# Mutating a minibinder against a fungal cell wall galactomannoprotein

The target is the antigenic cell wall galactomannoprotein from Sordariomycetes, or possibly one domain of it.

Target sequence: MKLSTLLPVLPLLLSPTLATTTDQPTIVSALTTVNETTTKLGTSVLTWHGGILGTVPILAESTALLIQVKQGTDAASASDPLDVPGTLAVATATGALVKSVNATLGAIVDAKGKFDRLLLSPLIAVNLGLQRRATAEMSEAVIGKVPEQLRELARGLVAPIDQSFGVAVEAYRLL

Starting minibinder: MSRIERYRERFAEAARQGDDALIPFFREYLDDLDRRPDADSPEYRAVRDFIRQMIEILEERRQ

Here is the predicted structure of the unmutated complex.
């Protein structure tokens, strides 16, 4: 059985708890999952030598990331308002994610020439825009659960994520 | 002009026009990948699958 034959089955194997329960991931667990995939994507890009074979994990992890960010928006929307300890836990997970996003987007910017040579840079440019919009939606959903008096601090904490996306989008738009 | 430069110019033009122009640009891109001698490799199948997913997302935003 080839790997391509197994791919249609993987979403079923990865989703049995979601298909059989009403549990929602916590905001912290959603941020952690997004962070893990962001880090995997960064590593895949940094270790990539520019051949078509190495794009497979990059593209798979980009797809997973978009799905997981959307799932994070759903988790945040379904969450009860956060108390102070919950807000601190979310802030800690967000700070870790900011570092990973910055590093991974930097790696993607540095890899533009490799994507150009494979004629993939337009695809990456559109994907960056989609990821940026999905991430902004997740941020808004999370901030909506933060106590009112802490929301401006929360906006300051997440602002570097969108700034890093802006740098990457601009780098891929410069043709 | 190289093939890479032509794709970048076509992308830049499609992006200026918006999602309605990006969809046919990416469909043409799929056609180009299908014409490759190695089109049936697992790697190029993965690239085409990713492009189809991107097209689906763009189409959902238009509907």
């Amino acid at each position: 059985m080839k790997l391509s034959t197994l791919l249609p089955v993987l979403p079923l194997l990865l989703s049995p708890t979601l298909a059989t329960t009403t549990d929602q991931p916590t905001i912290v667990s959603a941020l952690t999952t997004v962070n893990e995939t962001t880090t995997k994507l960064g590593t895949s890009v940094l270790t990539w030598h520019g051949g078509i074979l190495g794009t497979v994990p990059i593209l798979a992890e980009s797809t997973a990331l978009l799905i997981q960010v959307k799932q994070g928006t759903d988790a945040a929307s379904a969450s009860d308002p956060l108390d102070v300890p919950g807000t601190l836990a979310v802030a800690t997970a967000t700070g870790a994610l900011v570092k990973s996003v910055n590093a991974t987007l930097g790696a993607i910017v540095d890899a533009k020439g490799k994507f150009d040579r494979l004629l993939l840079s337009p695809l990456i440019a559109v994907n960056l825009g989609l990821q940026r919009r999905a991430t902004a939606e997740m941020s808004e959903a999370v901030i909506g659960k933060v106590p009112e008096q802490l929301r401006e601090l929360a906006r300051g904490l997440v602002a570097p994520i969108d700034q890093s996306f802006g740098v990457a989008v601009e780098a891929y738009r410069l043709l | 002009m190289s093939r890479i430069e032509r794709y970048r110019e076509r992308f830049a033009e499609a992006a200026r026009q918006g999602d309605d122009a990006l969809i046919p640009f990416f469909r043409e891109y799929l056609d180009d990948l299908d014409r490759r001698p190695d089109a049936d490799s697992p790697e190029y199948r993965a690239v085409r699958d990713f492009i189809r997913q991107m097209i689906e997302i763009l189409e959902e935003r238009r509907q």

All structures here were generated by a model, and every effect on binding was predicted from them rather than measured.

## Y44A

The first variant carried Y44A, and the modelled interface deteriorated relative to the starting design, which remained the reference. The mutation cut a large aromatic side chain in the binder's third helix down to a methyl group. Neither design could be placed reliably on the target, so no particular contact explained the result.

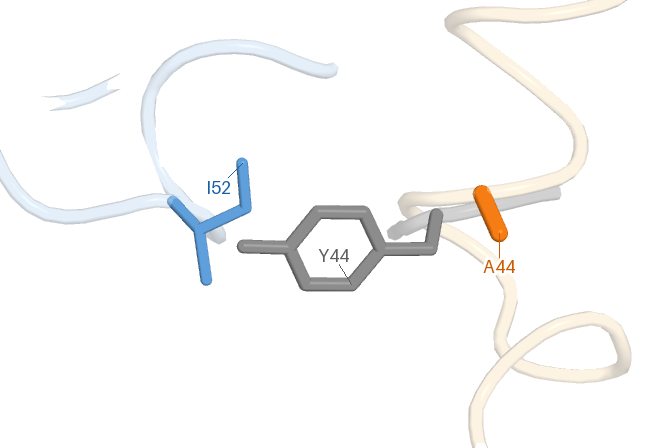
Y44A near target Ile52, with the old side chain in gray, the new one in orange and target residues in blue. Each close-up shows one of several predicted models, with close polar atoms joined by dashes; the discussion ignores those that don't recur across predictions.

## R3Q and F11I

With R3Q and F11I together, the modelled interface also deteriorated. The binder's first helix gave up a positive charge and an aromatic ring, but the binding position remained uncertain and the two effects could not be separated. Both mutations were dropped.

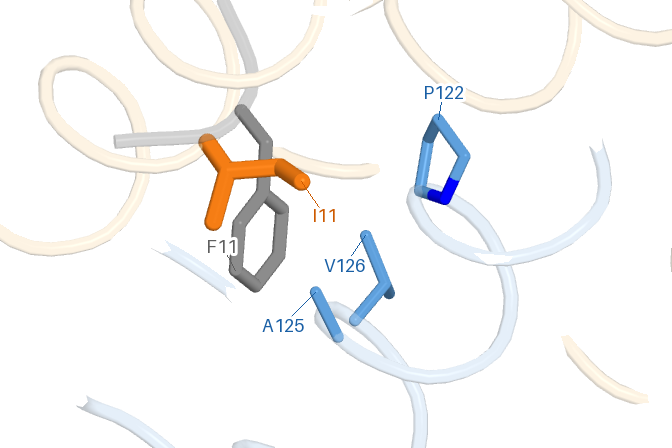
F11I beside target Pro122, Ala125 and Val126, with the old binder laid onto the new pose.

## A15Q

A15Q improved the modelled interface greatly and became the new reference. Where the alanine version had no dependable placement, the binder now settled onto the target, with Gln15 in its first helix just grazing target Arg173. So slight a contact hardly explains so large a gain. The longer, polar side chain may have favored this arrangement indirectly.

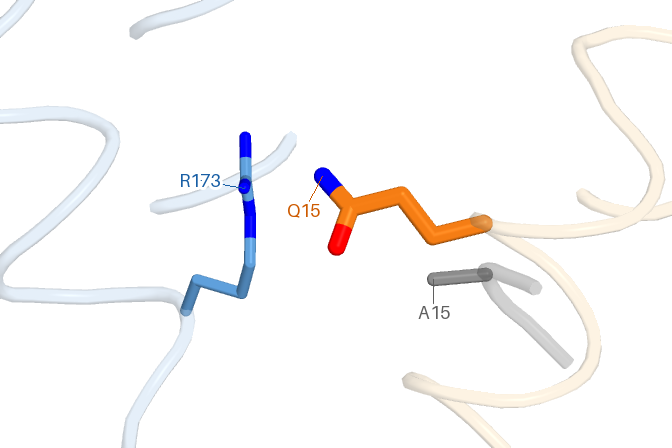
A15Q with target Arg173.

## F26V and A46Y

Combining F26V with A46Y made the modelled interface deteriorate sharply. In the reference, Phe26 in the binder's second helix rested against target Leu123 and Val126, while Ala46 in the third met target Val56. The variant could no longer be positioned with confidence and was discarded. Shrinking the ring may have left a gap, or enlarging the alanine may have crowded the target, and either could have been enough.

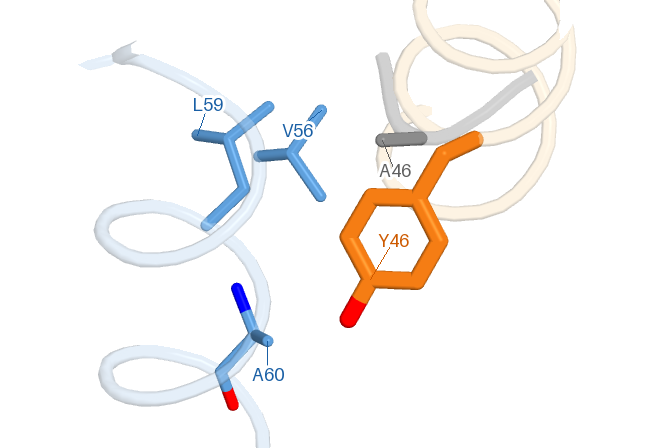
A46Y with target Val56, Leu59 and Ala60.

## I57E

The modelled interface improved with I57E, which was carried forward. Ile57, in the binder's third helix, had lain against target Leu66 and Leu130. Glutamate kept both contacts and added a salt bridge to target Lys70. Binder Glu60 also paired with that lysine, while binder Gln53 lost a hydrogen bond to the backbone of target Thr63.

Glutamate plausibly suited this spot because it has two useful parts: a short hydrocarbon stem that can lie against leucines, and a charged tip that can reach a lysine beside them.

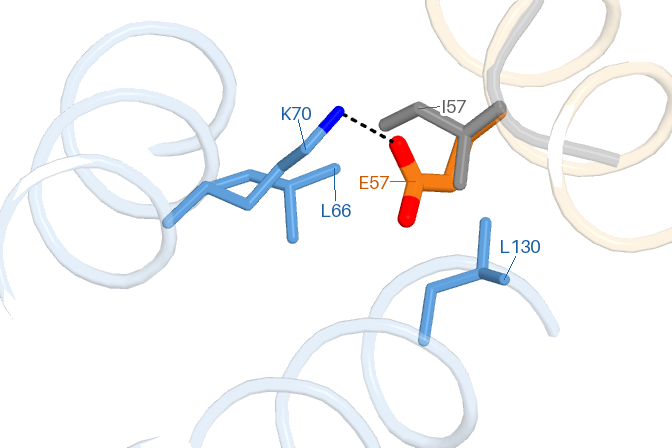
I57E among target Leu66, Lys70 and Leu130.

## D19K

Reversing a charge with D19K caused a large deterioration in the modelled interface. Asp19, in the binder's second helix, had formed a salt bridge with target Arg133, whereas lysine found no lasting partner. Binder Glu57 also lost its packing against target Lys70. Trading an attraction for a possible repulsion was the likely cost, and the aspartate stayed.

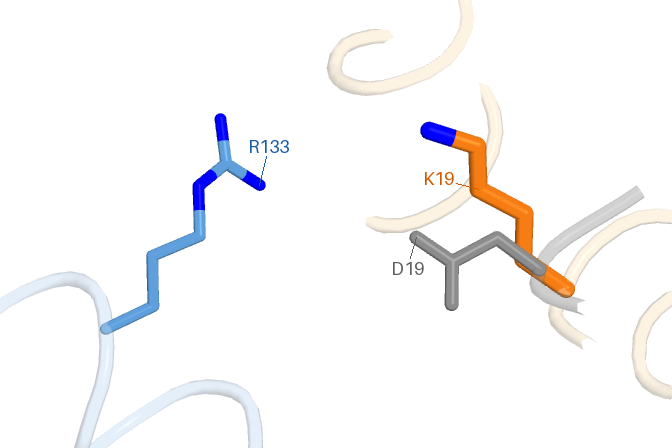
D19K with target Arg133.

## R8N

R8N led the modelled interface to deteriorate and was not kept. Arg8, in the binder's first helix, had only brushed target Asp116 and Leu175, and the shorter asparagine made no consistent contact. Elsewhere, binder Phe26 gained target Pro122, while binder Phe50 lost target Ile124. Reach may have mattered here, although such faint contacts make a weak explanation.

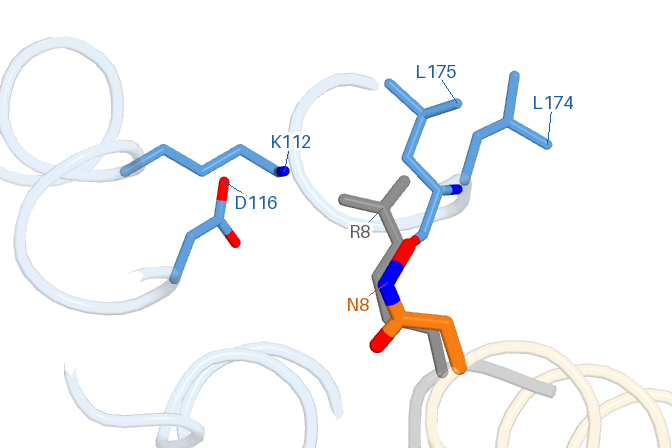
R8N near target Lys112, Asp116, Leu174 and Leu175.

## M54Y

Under M54Y, the modelled interface deteriorated severely. Met54, in the binder's third helix, had nestled among target Leu123, Val126, Asn127 and Leu130. With tyrosine there, the binder had no reliable placement. Methionine can bend to follow a surface, and a broad, rigid ring probably could not fit the same space. The reference was unchanged.

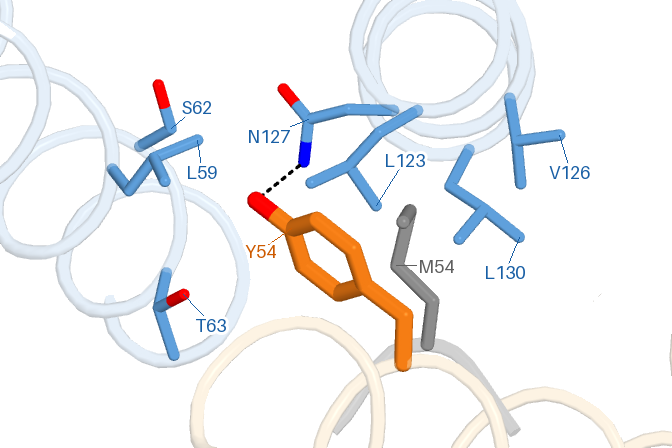
M54Y with nearby target residues, including Leu123, Val126, Asn127 and Leu130.

## Y7N

Y7N left the modelled interface about the same and was not adopted. Tyr7, in the binder's first helix, had leaned on target Leu119, while asparagine made only glancing contact with that leucine and target Pro122. The ring apparently contributed little, a reminder that a residue can touch the target without being essential.

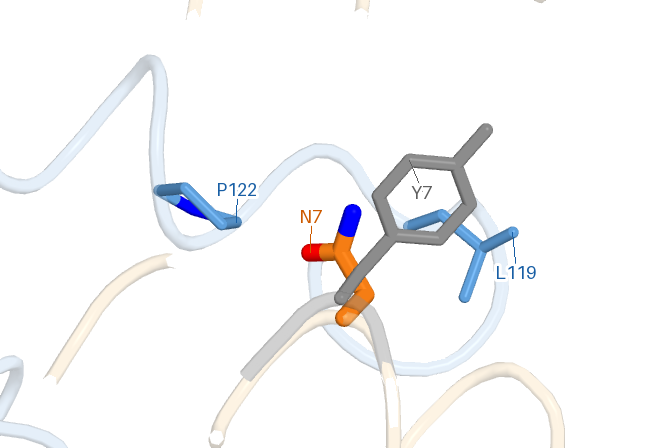
Y7N beside target Leu119 and Pro122.

## Q53F

Q53F improved the modelled interface and joined the reference. Gln53, in the binder's third helix, had contacted only target Thr63. Phenylalanine kept that contact and extended across target Leu66 and Ile67, probably covering nonpolar surface that a polar amide served poorly. Binder Phe26 and Leu58 also picked up target Pro122 and Val126, respectively, while binder Phe50 lost its contact with target Ile124.

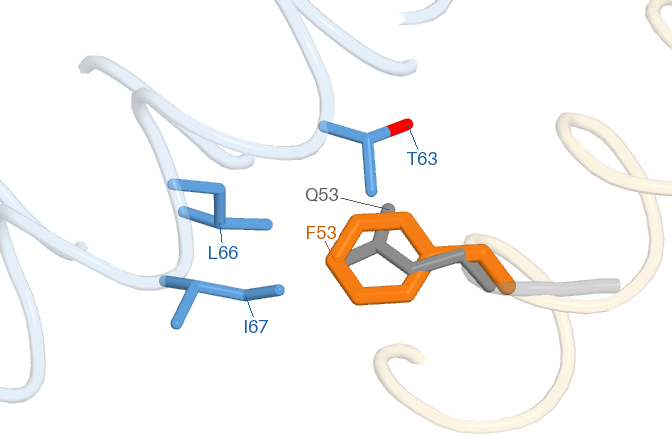
Q53F with target Thr63, Leu66 and Ile67.

## Y29R and R61Q

The modelled interface deteriorated when Y29R and R61Q were introduced together. Tyr29, in the binder's second helix, had hydrogen-bonded to the backbone of target Leu119 and lain against target Leu123. Arginine merely rested on Leu119, although binder Tyr7 took up a backbone hydrogen bond there and gained contact with target Pro122.

In the third helix, binder Arg61 had sat against the similarly charged target Arg133 while forming a salt bridge with target Glu137. Glutamine replaced the possible repulsion with a hydrogen bond to Arg133, but gave up the bridge. Binder Glu57 also lost its packing against target Lys70. Either mutation could have been responsible, and neither was kept.

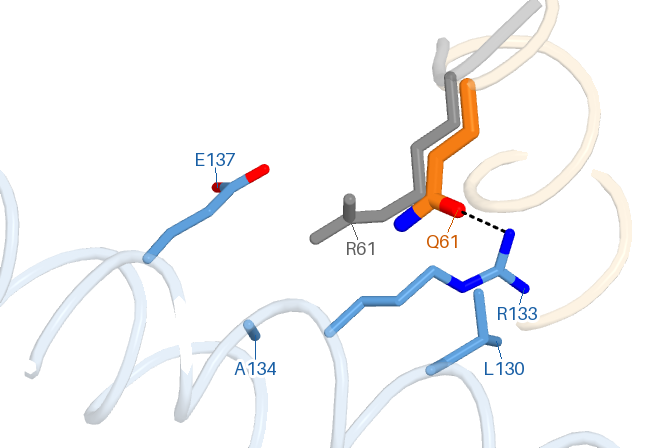
R61Q with target Leu130, Arg133, Ala134 and Glu137.

## E43P

E43P made no clear difference to the modelled interface, so the reference kept its glutamate. Both side chains, early in the binder's third helix, touched target Ile52 and Leu53. This suggested that the contact depended on carbon atoms more than on charge. Proline is also often tolerated near the start of a helix, where its missing backbone NH costs little.

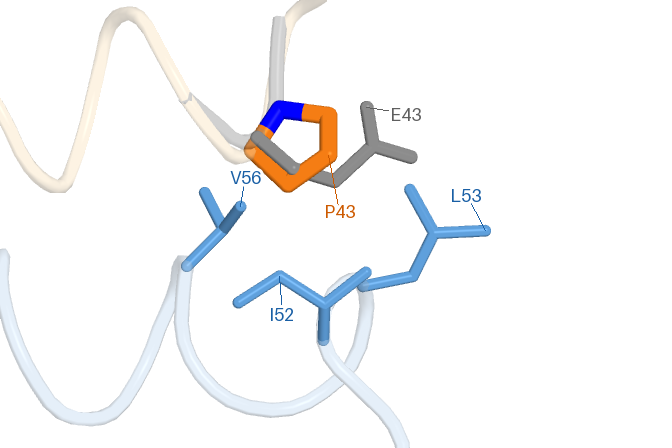
E43P next to target Ile52, Leu53 and Val56.

## M54F

M54F brought a steep deterioration in the modelled interface and was rejected. Binder Met54 had again contacted target Leu123, Val126, Asn127 and Leu130, and the phenylalanine version could not be docked with any certainty. Since phenylalanine is tyrosine without the hydroxyl, the two results pointed to the ring's bulk or shape as the likely obstacle.

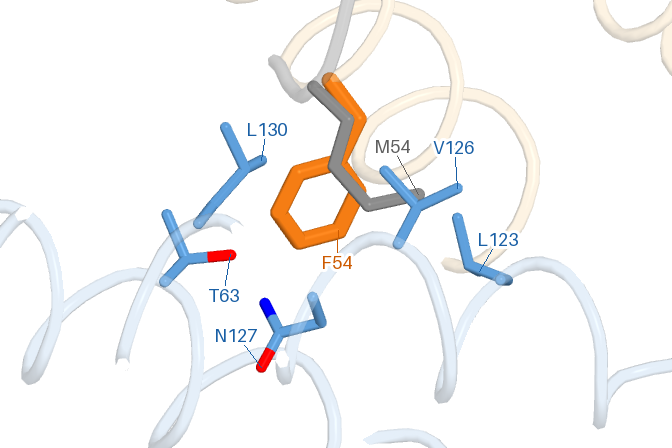
M54F among target Thr63, Leu123, Val126, Asn127 and Leu130.

## F11I and F53L

Pairing F11I with F53L made the modelled interface deteriorate, and both phenylalanines were retained. Binder Phe11 had spanned target Pro122, Ala125, Val126 and Leu175, whereas isoleucine reached only Pro122. Leucine at binder position 53 kept all three of its target partners, Thr63, Leu66 and Ile67.

Contacts shifted elsewhere too. Binder Ala12, Ala46 and Phe50 gained nonpolar neighbors, but binder Phe25 and Phe26 lost target Pro122, and binder Tyr29 lost its hydrogen bond. The contacts made F11I the likelier cause, though it was never tested alone.

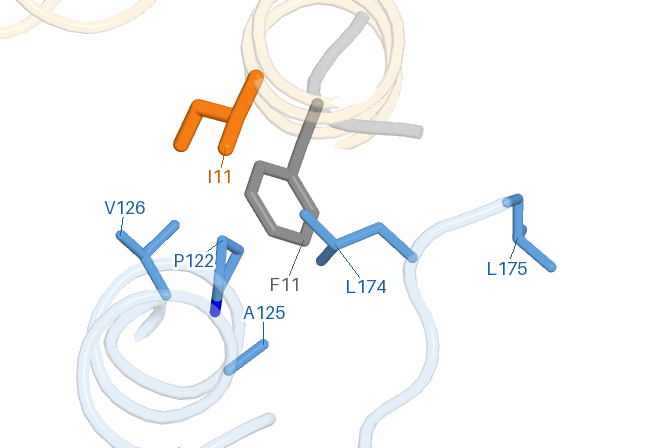
F11I with target Pro122, Ala125, Val126, Leu174 and Leu175.

## I4Q and M54L

Together, I4Q and M54L improved the modelled interface, and both entered the reference. In the binder's first helix, Gln4 preserved isoleucine's contact with target Leu119 and added a hydrogen bond to the backbone of target Asp116. Binder Leu54 kept target Leu123 and Asn127 but no longer reached Val126 or Leu130. Binder Glu57 lost its packing against target Lys70, though their salt bridge remained.

The new hydrogen bond may have helped, as may a compact aliphatic side chain in a space that had not accepted rings. Neither mutation could be credited individually.

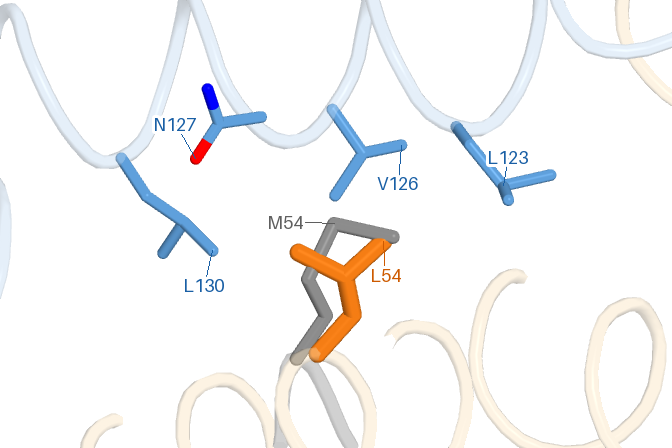
M54L with target Leu123, Val126, Asn127 and Leu130.

## V47I

With V47I, the modelled interface was essentially unchanged, and valine stayed. Val47, in the binder's third helix, had touched target Leu120. The extra carbon of isoleucine brought in target Ile52 and Leu59 as well, but binder Phe53 lost contact with target Ile67. The gains and the loss may have offset each other.

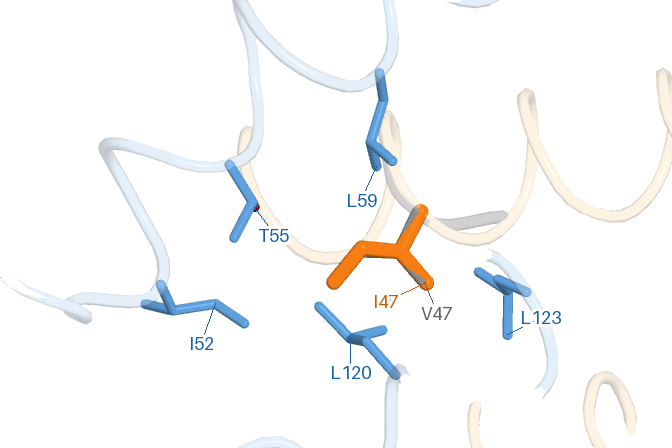
V47I with target Ile52, Thr55, Leu59, Leu120 and Leu123.

## R8H and P42V

The modelled interface held roughly level with R8H and P42V. Binder His8 exchanged arginine's contact with target Leu175 for contacts with Asp116, Pro122 and Leu174. In the binder's third helix, Val42 skimmed target Val56, where proline had made no persistent contact. Binder Phe11 gained target Leu174, and binder Glu43 lost target Val56. This reshuffling brought no predicted benefit and was not carried forward.

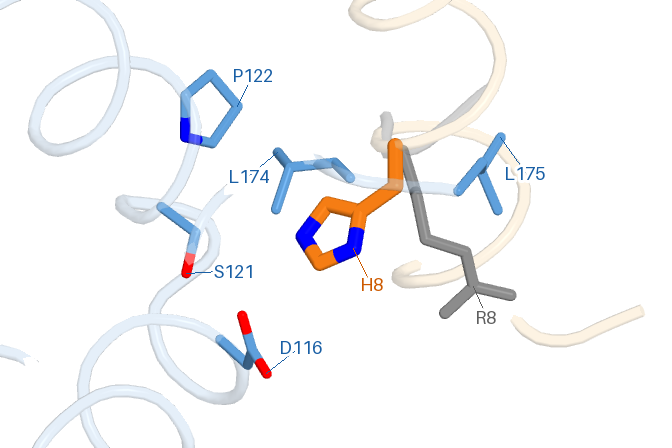
R8H from the double mutant, with target Asp116, Ser121, Pro122, Leu174 and Leu175.

## R8H

On its own, R8H again left the modelled interface much as it was, so arginine remained. Binder His8 lay against target Asp116 and Leu174 instead of Leu175. Histidine stayed in touch with the target where asparagine had not, which may explain why it was better tolerated. The result also suggested that P42V had done little.

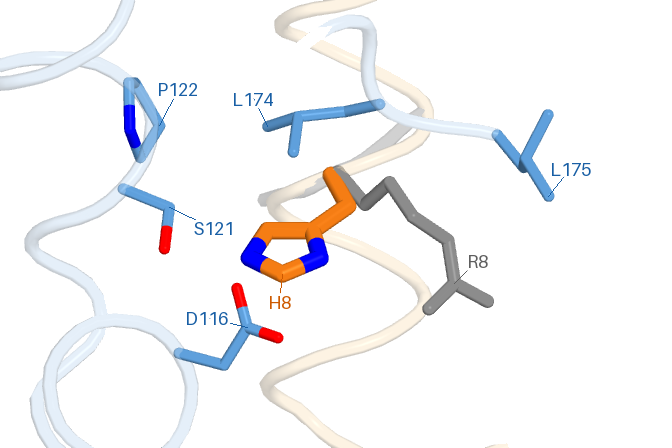
R8H alone, with target Asp116, Ser121, Pro122, Leu174 and Leu175.

## What the predictions favor against this target

The best design carried I4Q, A15Q, Q53F, M54L and I57E. Its modelled interface was confidently placed and greatly improved over the start.

Final minibinder: MSRQERYRERFAEAQRQGDDALIPFFREYLDDLDRRPDADSPEYRAVRDFIRFLIEELEERRQ

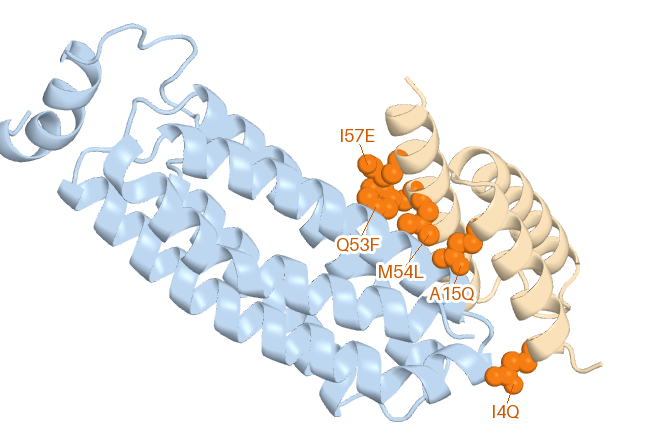
The whole final complex, with the target in pale blue, the binder in pale orange and side chains that differ from the start as orange spheres.

The predictions favor a largely nonpolar face covering two helical stretches of the target. Binder Phe11, Phe25, Phe26 and Tyr29 gathered around target Pro122, Leu123 and Val126. Binder Phe53 covered target Thr63, Leu66 and Ile67, and binder Phe50, never mutated, spanned both stretches. Beside target Leu123 and Asn127, binder position 54 favored an aliphatic side chain, either leucine or methionine.

Around that core, the predictions favor acidic binder residues facing the target's positive charges: Asp19 for Arg133, and Glu57 and Glu60 for Lys70. Binder Gln4 and Tyr29 supplied hydrogen bonds to the target backbone. Glutamine at binder position 15 also appears worth keeping, although contacts did not explain its large predicted benefit.

The clearest things to avoid are an aromatic ring at binder position 54 and a positive charge at 19, followed by asparagine at 8. Shrinking binder Phe11 or Phe26, enlarging Ala46, and replacing Tyr29 or Arg61 also look risky, but those changes were only tested in pairs. Binder positions 7, 43 and 47 tolerated the substitutions tried, and extra contacts alone did not guarantee better predicted binding.